Substitutions in a nanobody designed against RuvC

The site on the crossover junction endodeoxyribonuclease RuvC poses a problem of mixed chemistry: its strand, helices and loops present nonpolar side chains among charged ones. A binder has to cover the former without depriving the latter, or any exposed backbone, of water or a polar partner. All structures here were computed, and every effect on binding should be read as a prediction drawn from them, not as a measurement.

Target sequence: MSETVLGIDPGTQKAGFAVVEQTSSAPLIVGIERLDDLIDRVRQLLENYKVGAIALGRGTHANAVAQMLSSVNVPVHLIDEHETTWRARALYFADHPPRGWRRLIPLGLLLPPRPIDDYAAVLIARRFLEEMRSRI

Starting nanobody (VHH) sequence: QVQLVESGGGLVQPGGSLRLSCAASGFTFSKASMNWYRQVPGQGLEWVTSINDNDKKYYADSVKGRFTVSRDNPKSTVSLQMNSLKPEDTGVYYCMANSLVSKLGMHWGQGTQVTVSS

Structure prediction before any mutation:
């Protein structure tokens, strides 16, 4: 079985994506894609990486995205991951530490300068991999 | 609460057949996607097949044409008919239920052993 998962954080107009290996602390690739282009991006990722499953997060259009993905030959699993916003923010600022006086602001009050759907997708993929590991 | 119990595993010669069953309770079965995974010693879990709540069926390339998944919602069961079995199909087969509608997440059965050996 592939130890590589494609995480997707679905939204209304865009989705975050992340390809994550079970054995790696860093994702292989992350990004944000327009919903209209998502299926093409997913097919490209499945061709470029040996993805064994898609972990699809709880989001505004999760069911619609699941239907869009019905044409691919890897399983799609819906992931209910609470606190994703808070945890994605923490992950973002771990990679992009606040500077100067912003270092004094509690994490929950800091706002990233851009959308972080890609970081949410990493967390969704990692949640799936944690579930798979608990079976072994 | 949530319970999944696999059965039907056993020892079979190459080319033989087995039918696995998974009995489910503790959640709304008709709203769940049902999945079969297998674990071969020394390798991780491998997805085998899925059947969603609309009876759409998905198969891994390695089993397509040989395996058939089905569900019986009144009996809350999912079945896996395995034909033309190969030694590569040896492993522990796990049933898994997934549904956000029922707040189920991913729930796993205990597994049933399938051994294909001459």
């Amino acid at each position: 079985m592939s130890e590589t998962v494609l995480g997707i954080d679905p939204g209304t107009q865009k989705a975050g994506f992340a390809v994550v290996e079970q054995t790696s602390s860093a994702p292989l690739i992350v990004g944000i894609e327009r919903l209209d282009d998502l299926i093409d991006r997913v097919r490209q990722l499945l061709e470029n990486y040996k993805v064994g499953a898609i972990a699809l997060g709880r989001g505004t259009h999760a069911n619609a995205v699941a239907q869009m993905l019905s044409s691919v030959n890897v399983p799609v699993h819906l992931i209910d991951e609470h606190e994703t916003t808070w945890r994605a923010r923490a992950l973002y600022f771990a990679d992009h530490p606040p500077r100067g006086w912003r270092r004094l602001i509690p994490l929950g009050l800091l706002l990233p300068p851009r959308p972080i759907d890609d970081y949410a997708a990493v967390l969704i993929a990692r949640r799936f991999l944690e579930e798979m590991r608990s079976r072994i | 609460q949530v319970q999944l119990v696999e059965s039907g595993g056993g020892l079979v010669q190459p080319g033989g057949s087995l039918r696995l069953s998974c009995a489910a309770s503790g959640f709304t079965f008709s709203k769940a996607s049902m999945n079969w995974y297998r674990q071969v010693p020394g390798q991780g879990l491998e997805w085998v097949t899925s059947i969603n709540d609309n009876d759409k069926k998905y198969y891994a390339d390695s089993v397509k044409g040989r395996f058939t998944v089905s569900r019986d919602n009144p009996k809350s069961t999912v079945s896996l008919q395995m034909n033309s079995l190969k030694p590569e199909d040896t492993g522990v087969y796990y049933c898994m239920a997934n549904s956000l509608v029922s707040k189920l997440g991913m729930h796993w059965g205990q597994g049933t052993q399938v051994t294909v050996s001459s």

Residues were numbered sequentially along each chain, not by an antibody scheme. In the starting model, binder framework residues Y37, L45 and W108 lay against target M132, and binder W47 against target P75. In CDR3, binder N98 hydrogen-bonded to the backbone of target L78, while binder M106 covered target I79, F128 and E131. At each step a script made substitutions in the running best, with which the variant was then compared.

Step 1 made L104->I in CDR3, and predicted affinity rose. Neither the leucine nor its beta-branched isomer held a steady contact with the target, and binder M106 lost its packing against target I79. The contacts therefore did not explain the gain. I104 was carried forward.

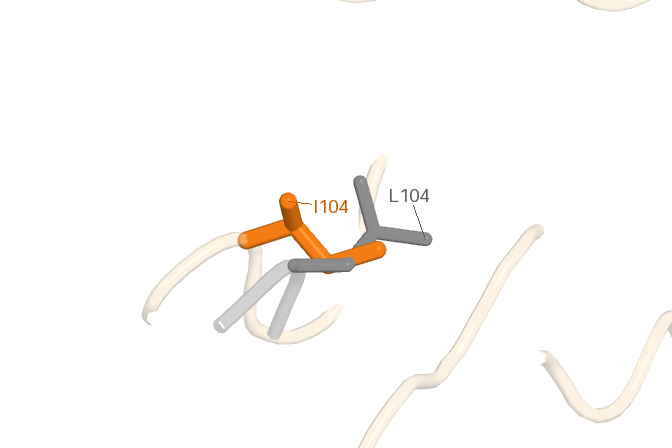
Binder L104->I, with the old side chain gray and the new one orange; target residues, blue in close-ups, are too distant to be drawn here. Each close-up shows one of several predicted models, with close polar atoms joined by dashes; a bond that most other predictions lack is treated as absent in the text.

Step 2 combined S102->E and M106->L in CDR3, and the variant ranked better. Binder L106 kept the methionine's contacts with target F128 and E131 and regained target I79, suggesting that leucine fitted well between strand and helix. Binder E102 grazed the oppositely charged target R58, where serine had held no steady contact. Binder K103 also settled against target R58 and D80, while binder L100 loosened from target L78. Neither substitution could be credited alone, and both entered the running best.

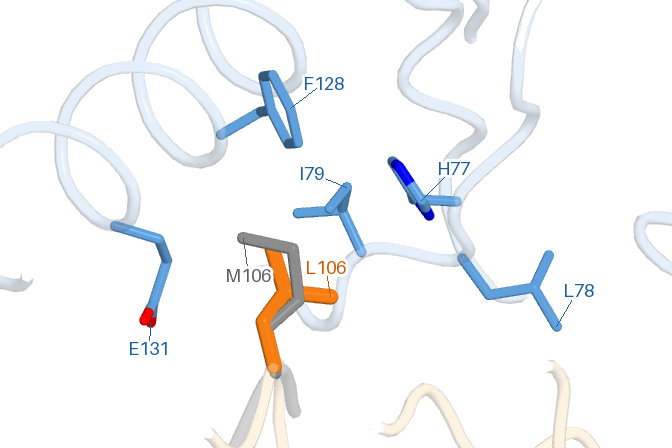
Binder M106->L with target H77, L78, I79, F128 and E131.

In step 3, N35->D in CDR1 and L106->F in CDR3 made the modelled interaction much weaker. No reliable pose emerged, so the new contacts were unknown. A rigid aromatic ring may have been too bulky for the space by target I79 and F128, or a charge may have been unwelcome where binder N35 had brushed target H77.

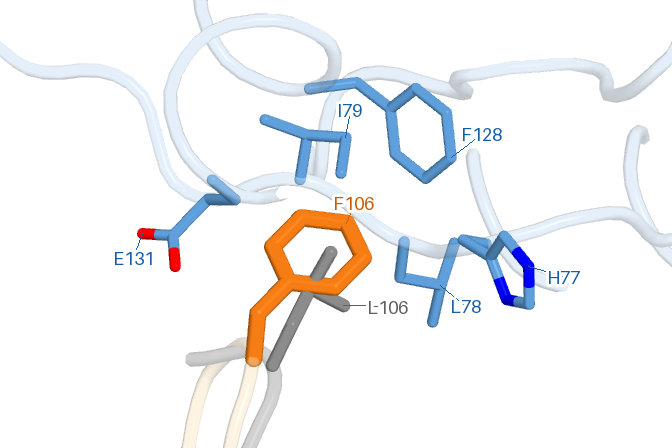
Binder L106->F, with the variant laid onto the earlier design's pose, beside target H77, I79, F128 and E131.

Step 4 paired L100->F with L106->V in CDR3, and predicted affinity fell sharply. The variant could not be placed with confidence. Valine may have been too short to span target I79, F128 and E131, while phenylalanine added bulk where binder L100 had only skimmed target R58, N63 and L78. Either could have been responsible.

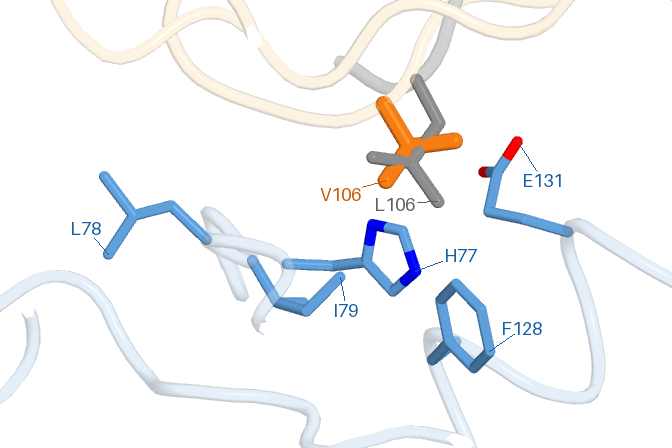
Binder L106->V with target H77, L78, I79, F128 and E131.

Step 5 introduced V101->E and L106->M in CDR3, a combination that was inferior by the score. Binder E101, like the valine, made only glancing contact with target R58, despite their complementary charges. The restored methionine reached target F128 and E131 but not I79, consistent with a better fit for leucine. Binder K103 also lost its packing on target D80, while binder L100 regained target L78.

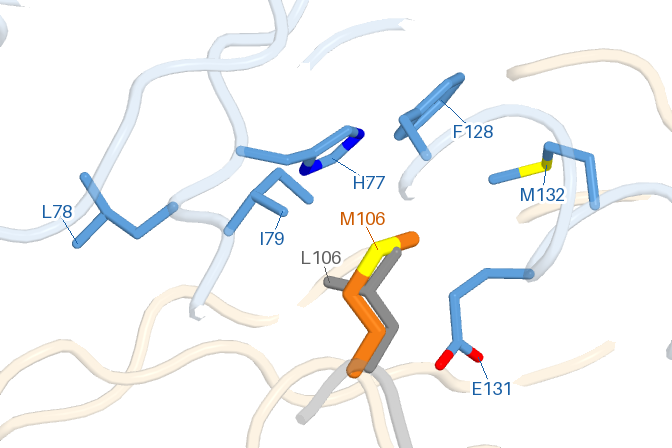
Binder L106->M with target H77, I79, F128, E131 and M132.

With N98->D and L106->W, both in CDR3, the step 6 variant ranked far worse. Its binding geometry was uncertain. Binder N98 had rested on target H77 and L78 and hydrogen-bonded to the latter's backbone, and aspartate lacks the amide's hydrogen-bond donor. Tryptophan, meanwhile, may have overfilled the leucine site. The two effects could not be separated.

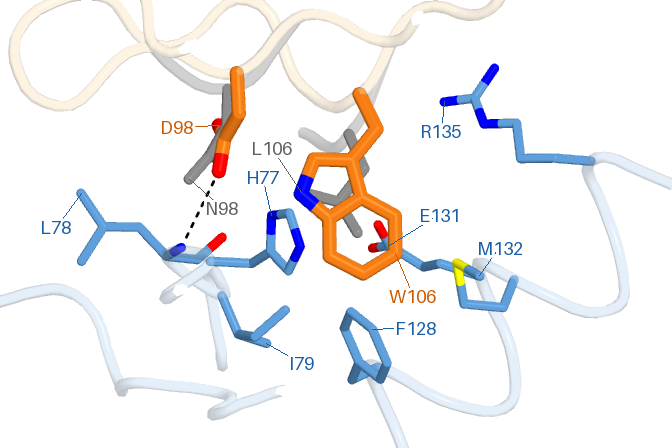
Binder L106->W and N98->D with target H77, L78, I79, F128, E131, M132 and R135.

Step 7 made N98->A alone, and predicted affinity dropped steeply. No dependable pose remained. Alanine can supply neither a side-chain hydrogen bond to the backbone of target L78 nor much packing against target H77. Together with the preceding step, this suggested that the target strand favored a neutral amide here.

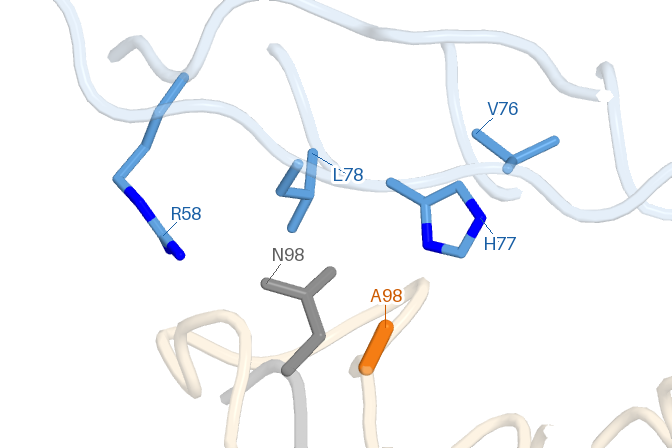
Binder N98->A with target R58, V76, H77 and L78.

Step 8 tested V101->E by itself, and the modelled interaction became much weaker. The glutamate lost even the valine's light touch on target R58. The backbone hydrogen bond from binder S99 to target R58 disappeared, as did the packing of binder K103 on target R58 and D80, although binder L100 regained target L78. The added charge may have displaced the loop. The loss exceeded that in step 5, so the methionine there could not be assumed to have done harm.

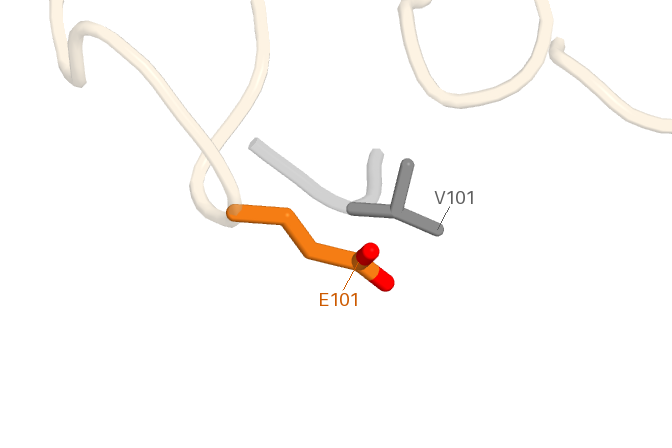
Binder V101->E, with no target residue near enough to be drawn.

In step 9, K103->G in CDR3 was far inferior by the score. The lysine had lain against target R58 and D80, whereas glycine held no steady contact, and renewed packing of binder L100 on target L78 did not compensate. In this background, losing a long side chain and its positive charge near target D80 appeared costly.

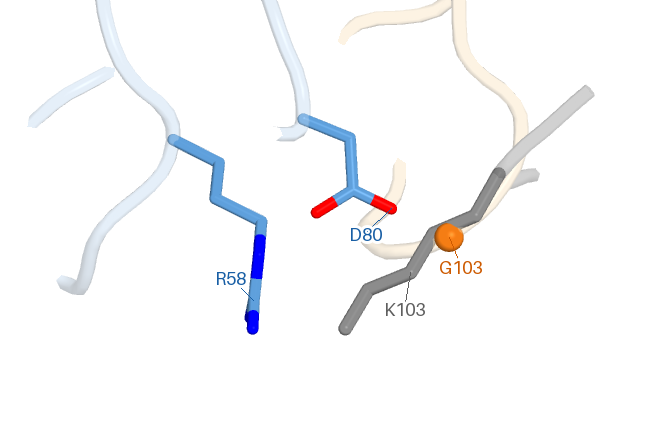
Binder K103->G with target R58 and D80.

Step 10 joined N35->Q in CDR1 to Y58->F in CDR2, and the design ranked far worse. It had no trustworthy pose. Binder Y58 had hydrogen-bonded to the backbone of target S70, and phenylalanine lacks the hydroxyl suited to that role. The longer glutamine might equally have crowded target H77.

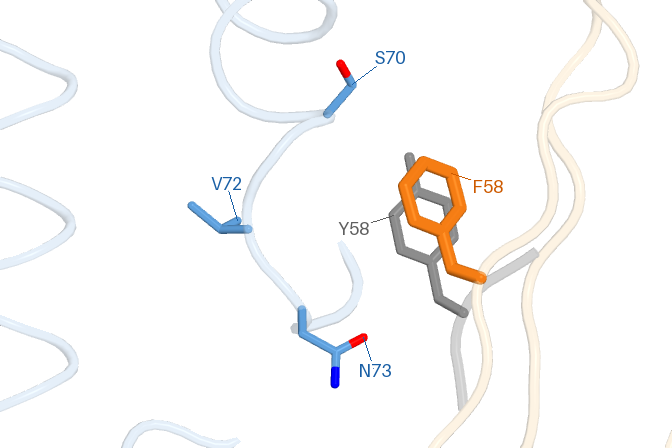
Binder Y58->F with target S70, V72 and N73.

Step 11 made K56->E in CDR2 and G105->N in CDR3, and predicted affinity fell greatly. The complex could not be modelled confidently. Binder K56 had also hydrogen-bonded to the backbone of target S70, and glutamate reversed its charge and removed a donor. Asparagine added a side chain where glycine had just reached target D80, possibly straining the loop. Neither cause was isolated.

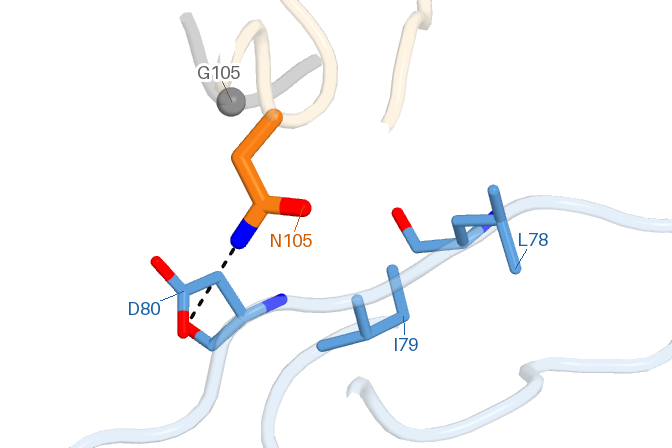
Binder G105->N with target L78, I79 and D80.

In step 12, Y59->L in CDR2 and L106->I in CDR3 weakened the modelled interaction greatly. The backbone hydrogen bond from binder Y59 to target N73 gave way to a faint contact. Isoleucine kept target F128 and E131 but missed I79, suggesting that the position of the branch mattered even at equal size. Binder S99 lost its hydrogen bond and binder K103 its packing, while binder L100 moved against target R58 and L78. Either substitution could have driven the decline.

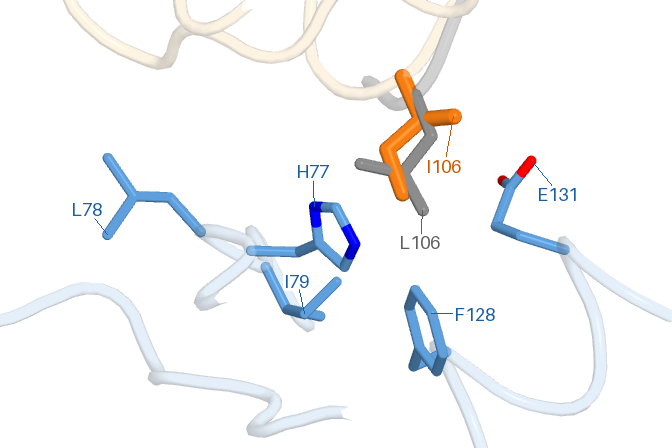
Binder L106->I with target H77, L78, I79, F128 and E131.

Step 13 made D53->E in CDR2, which was superior by the score. Neither acid contacted the target steadily. Elsewhere, binder L106 gained packing on target H77 and a backbone hydrogen bond to target E131, so the benefit of the longer side chain was presumably indirect. E53 joined I104, E102 and L106 in the running best.

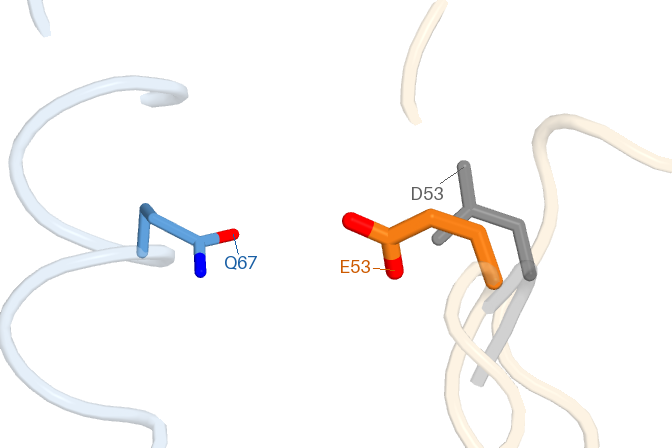
Binder D53->E with target Q67.

Step 14 introduced K57->I in CDR2, and the variant ranked far worse. Neither residue had a stable partner on the target, yet CDR3 rearranged. Binder S99 lost its hydrogen bond to target R58, and binder K103 its packing on target R58 and D80, while binder L100 met target L78 and binder I104 met target R58. The contacts did not reveal how a CDR2 change produced this.

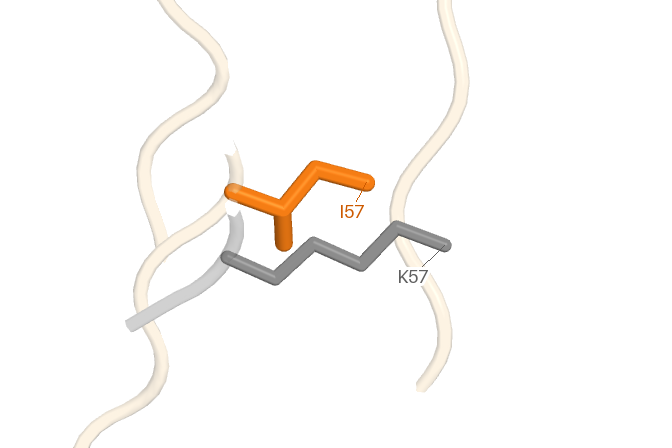
Binder K57->I, with no target residue near enough to be drawn.

Step 15 made K103->G again, now alongside E53, and predicted affinity rose. Glycine gave up the lysine's packing on target R58 and D80, keeping only a slight touch on the latter. Binder L100 closed onto target R58 and L78, and binder I104 onto target I79, although the backbone hydrogen bonds of binder S99 and L106 were lost. Glycine's flexibility may have let its nonpolar neighbors settle onto the strand. Only E53 distinguished this variant from that of step 9, and why it reversed the outcome was unclear. G103 was retained.

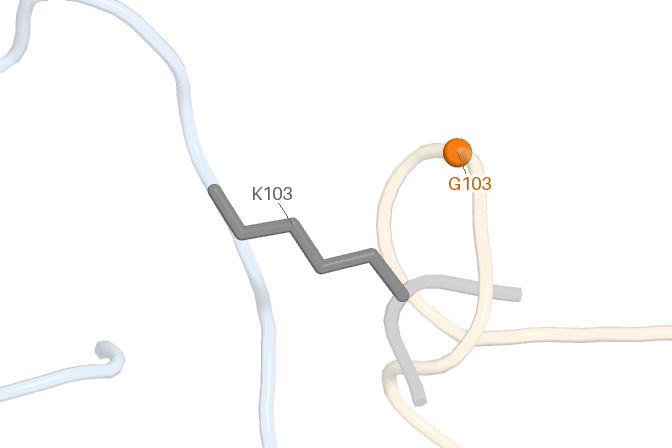
Binder K103->G, with the old binder laid onto the new pose and no target residue near enough to be drawn.

In step 16, L106->Y made the modelled interaction far weaker. Leucine had fitted among target H77, I79, F128 and E131, whereas the tyrosine variant could not be positioned reliably. This single substitution supported the inference, confounded in steps 3 and 6, that the site did not accommodate an aromatic ring.

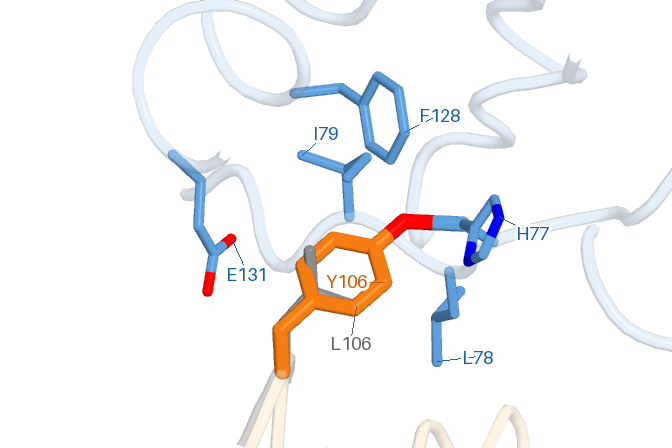
Binder L106->Y with target H77, L78, I79, F128 and E131.

Step 17 made the reversion I104->L, which was far inferior by the score. By now binder I104 lay against target I79, R127 and E131 and shared a backbone-to-backbone hydrogen bond with target D80. Leucine merely brushed target R58, and binder Y58 lost its packing on target S70. Beta branching favors an extended backbone and may have shaped the loop, which would also fit step 1.

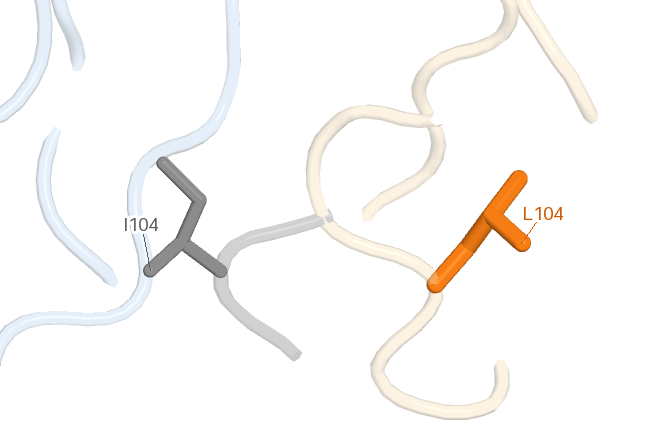
Binder I104->L, with the old binder laid onto the new pose and no target residue near enough to be drawn.

Step 18 made G105->P in CDR3, and predicted affinity fell sharply. The glycine had no steady target contact, yet proline left the binding mode unresolved. As with asparagine in step 11, the replacement may have prevented a backbone conformation needed to seat the neighboring binder residues.

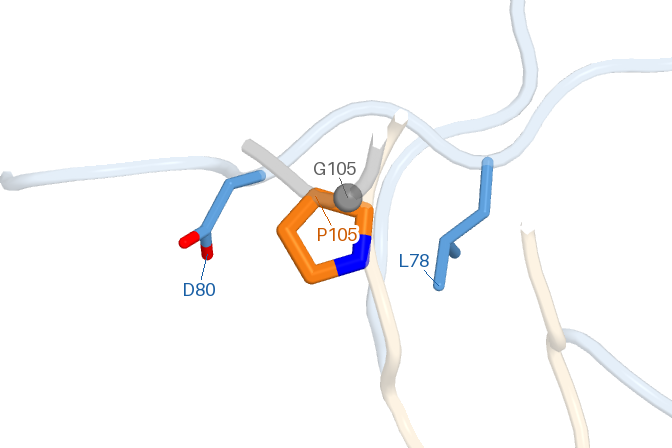
Binder G105->P with target L78 and D80.

The best design overall was that of step 15, which carried D53->E, S102->E, K103->G, L104->I and M106->L. It ranked far better than the start, and its interface was predicted with confidence.

Final sequence: QVQLVESGGGLVQPGGSLRLSCAASGFTFSKASMNWYRQVPGQGLEWVTSINENDKKYYADSVKGRFTVSRDNPKSTVSLQMNSLKPEDTGVYYCMANSLVEGIGLHWGQGTQVTVSS

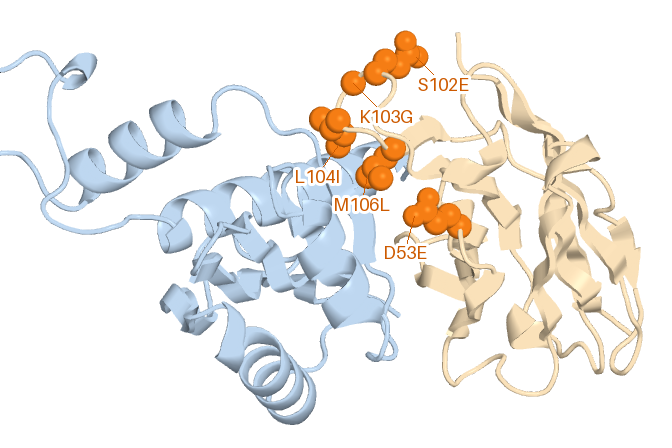
The whole final complex, with the target pale blue, the binder pale orange and the side chains that differ from the start as orange spheres.

Overall, the predictions favored closely fitted aliphatic side chains combined with hydrogen bonds to the target backbone. In the binder's CDR3, this meant leucine at 106 against target I79 and F128, isoleucine at 104 beside it, glycine between them, and asparagine at 98 bonded to target L78, with binder L100 covering target R58 and L78. In CDR2, binder K56 and Y58 offered hydrogen bonds to the backbone of target S70, though neither was varied alone. The binder's framework supplied large aromatic and aliphatic side chains, none of them tested: Y37, L45, Y94 and W108 around target M132 and R135, and W47 on target P75.

The predictions disfavored aromatic rings at binder position 106, loss of the amide at 98, glutamate at 101, leucine at 104, proline at 105 and isoleucine at 57. Glycine at 103 was favored only alongside E53, so even binder positions without steady target contact had to be judged within the whole design.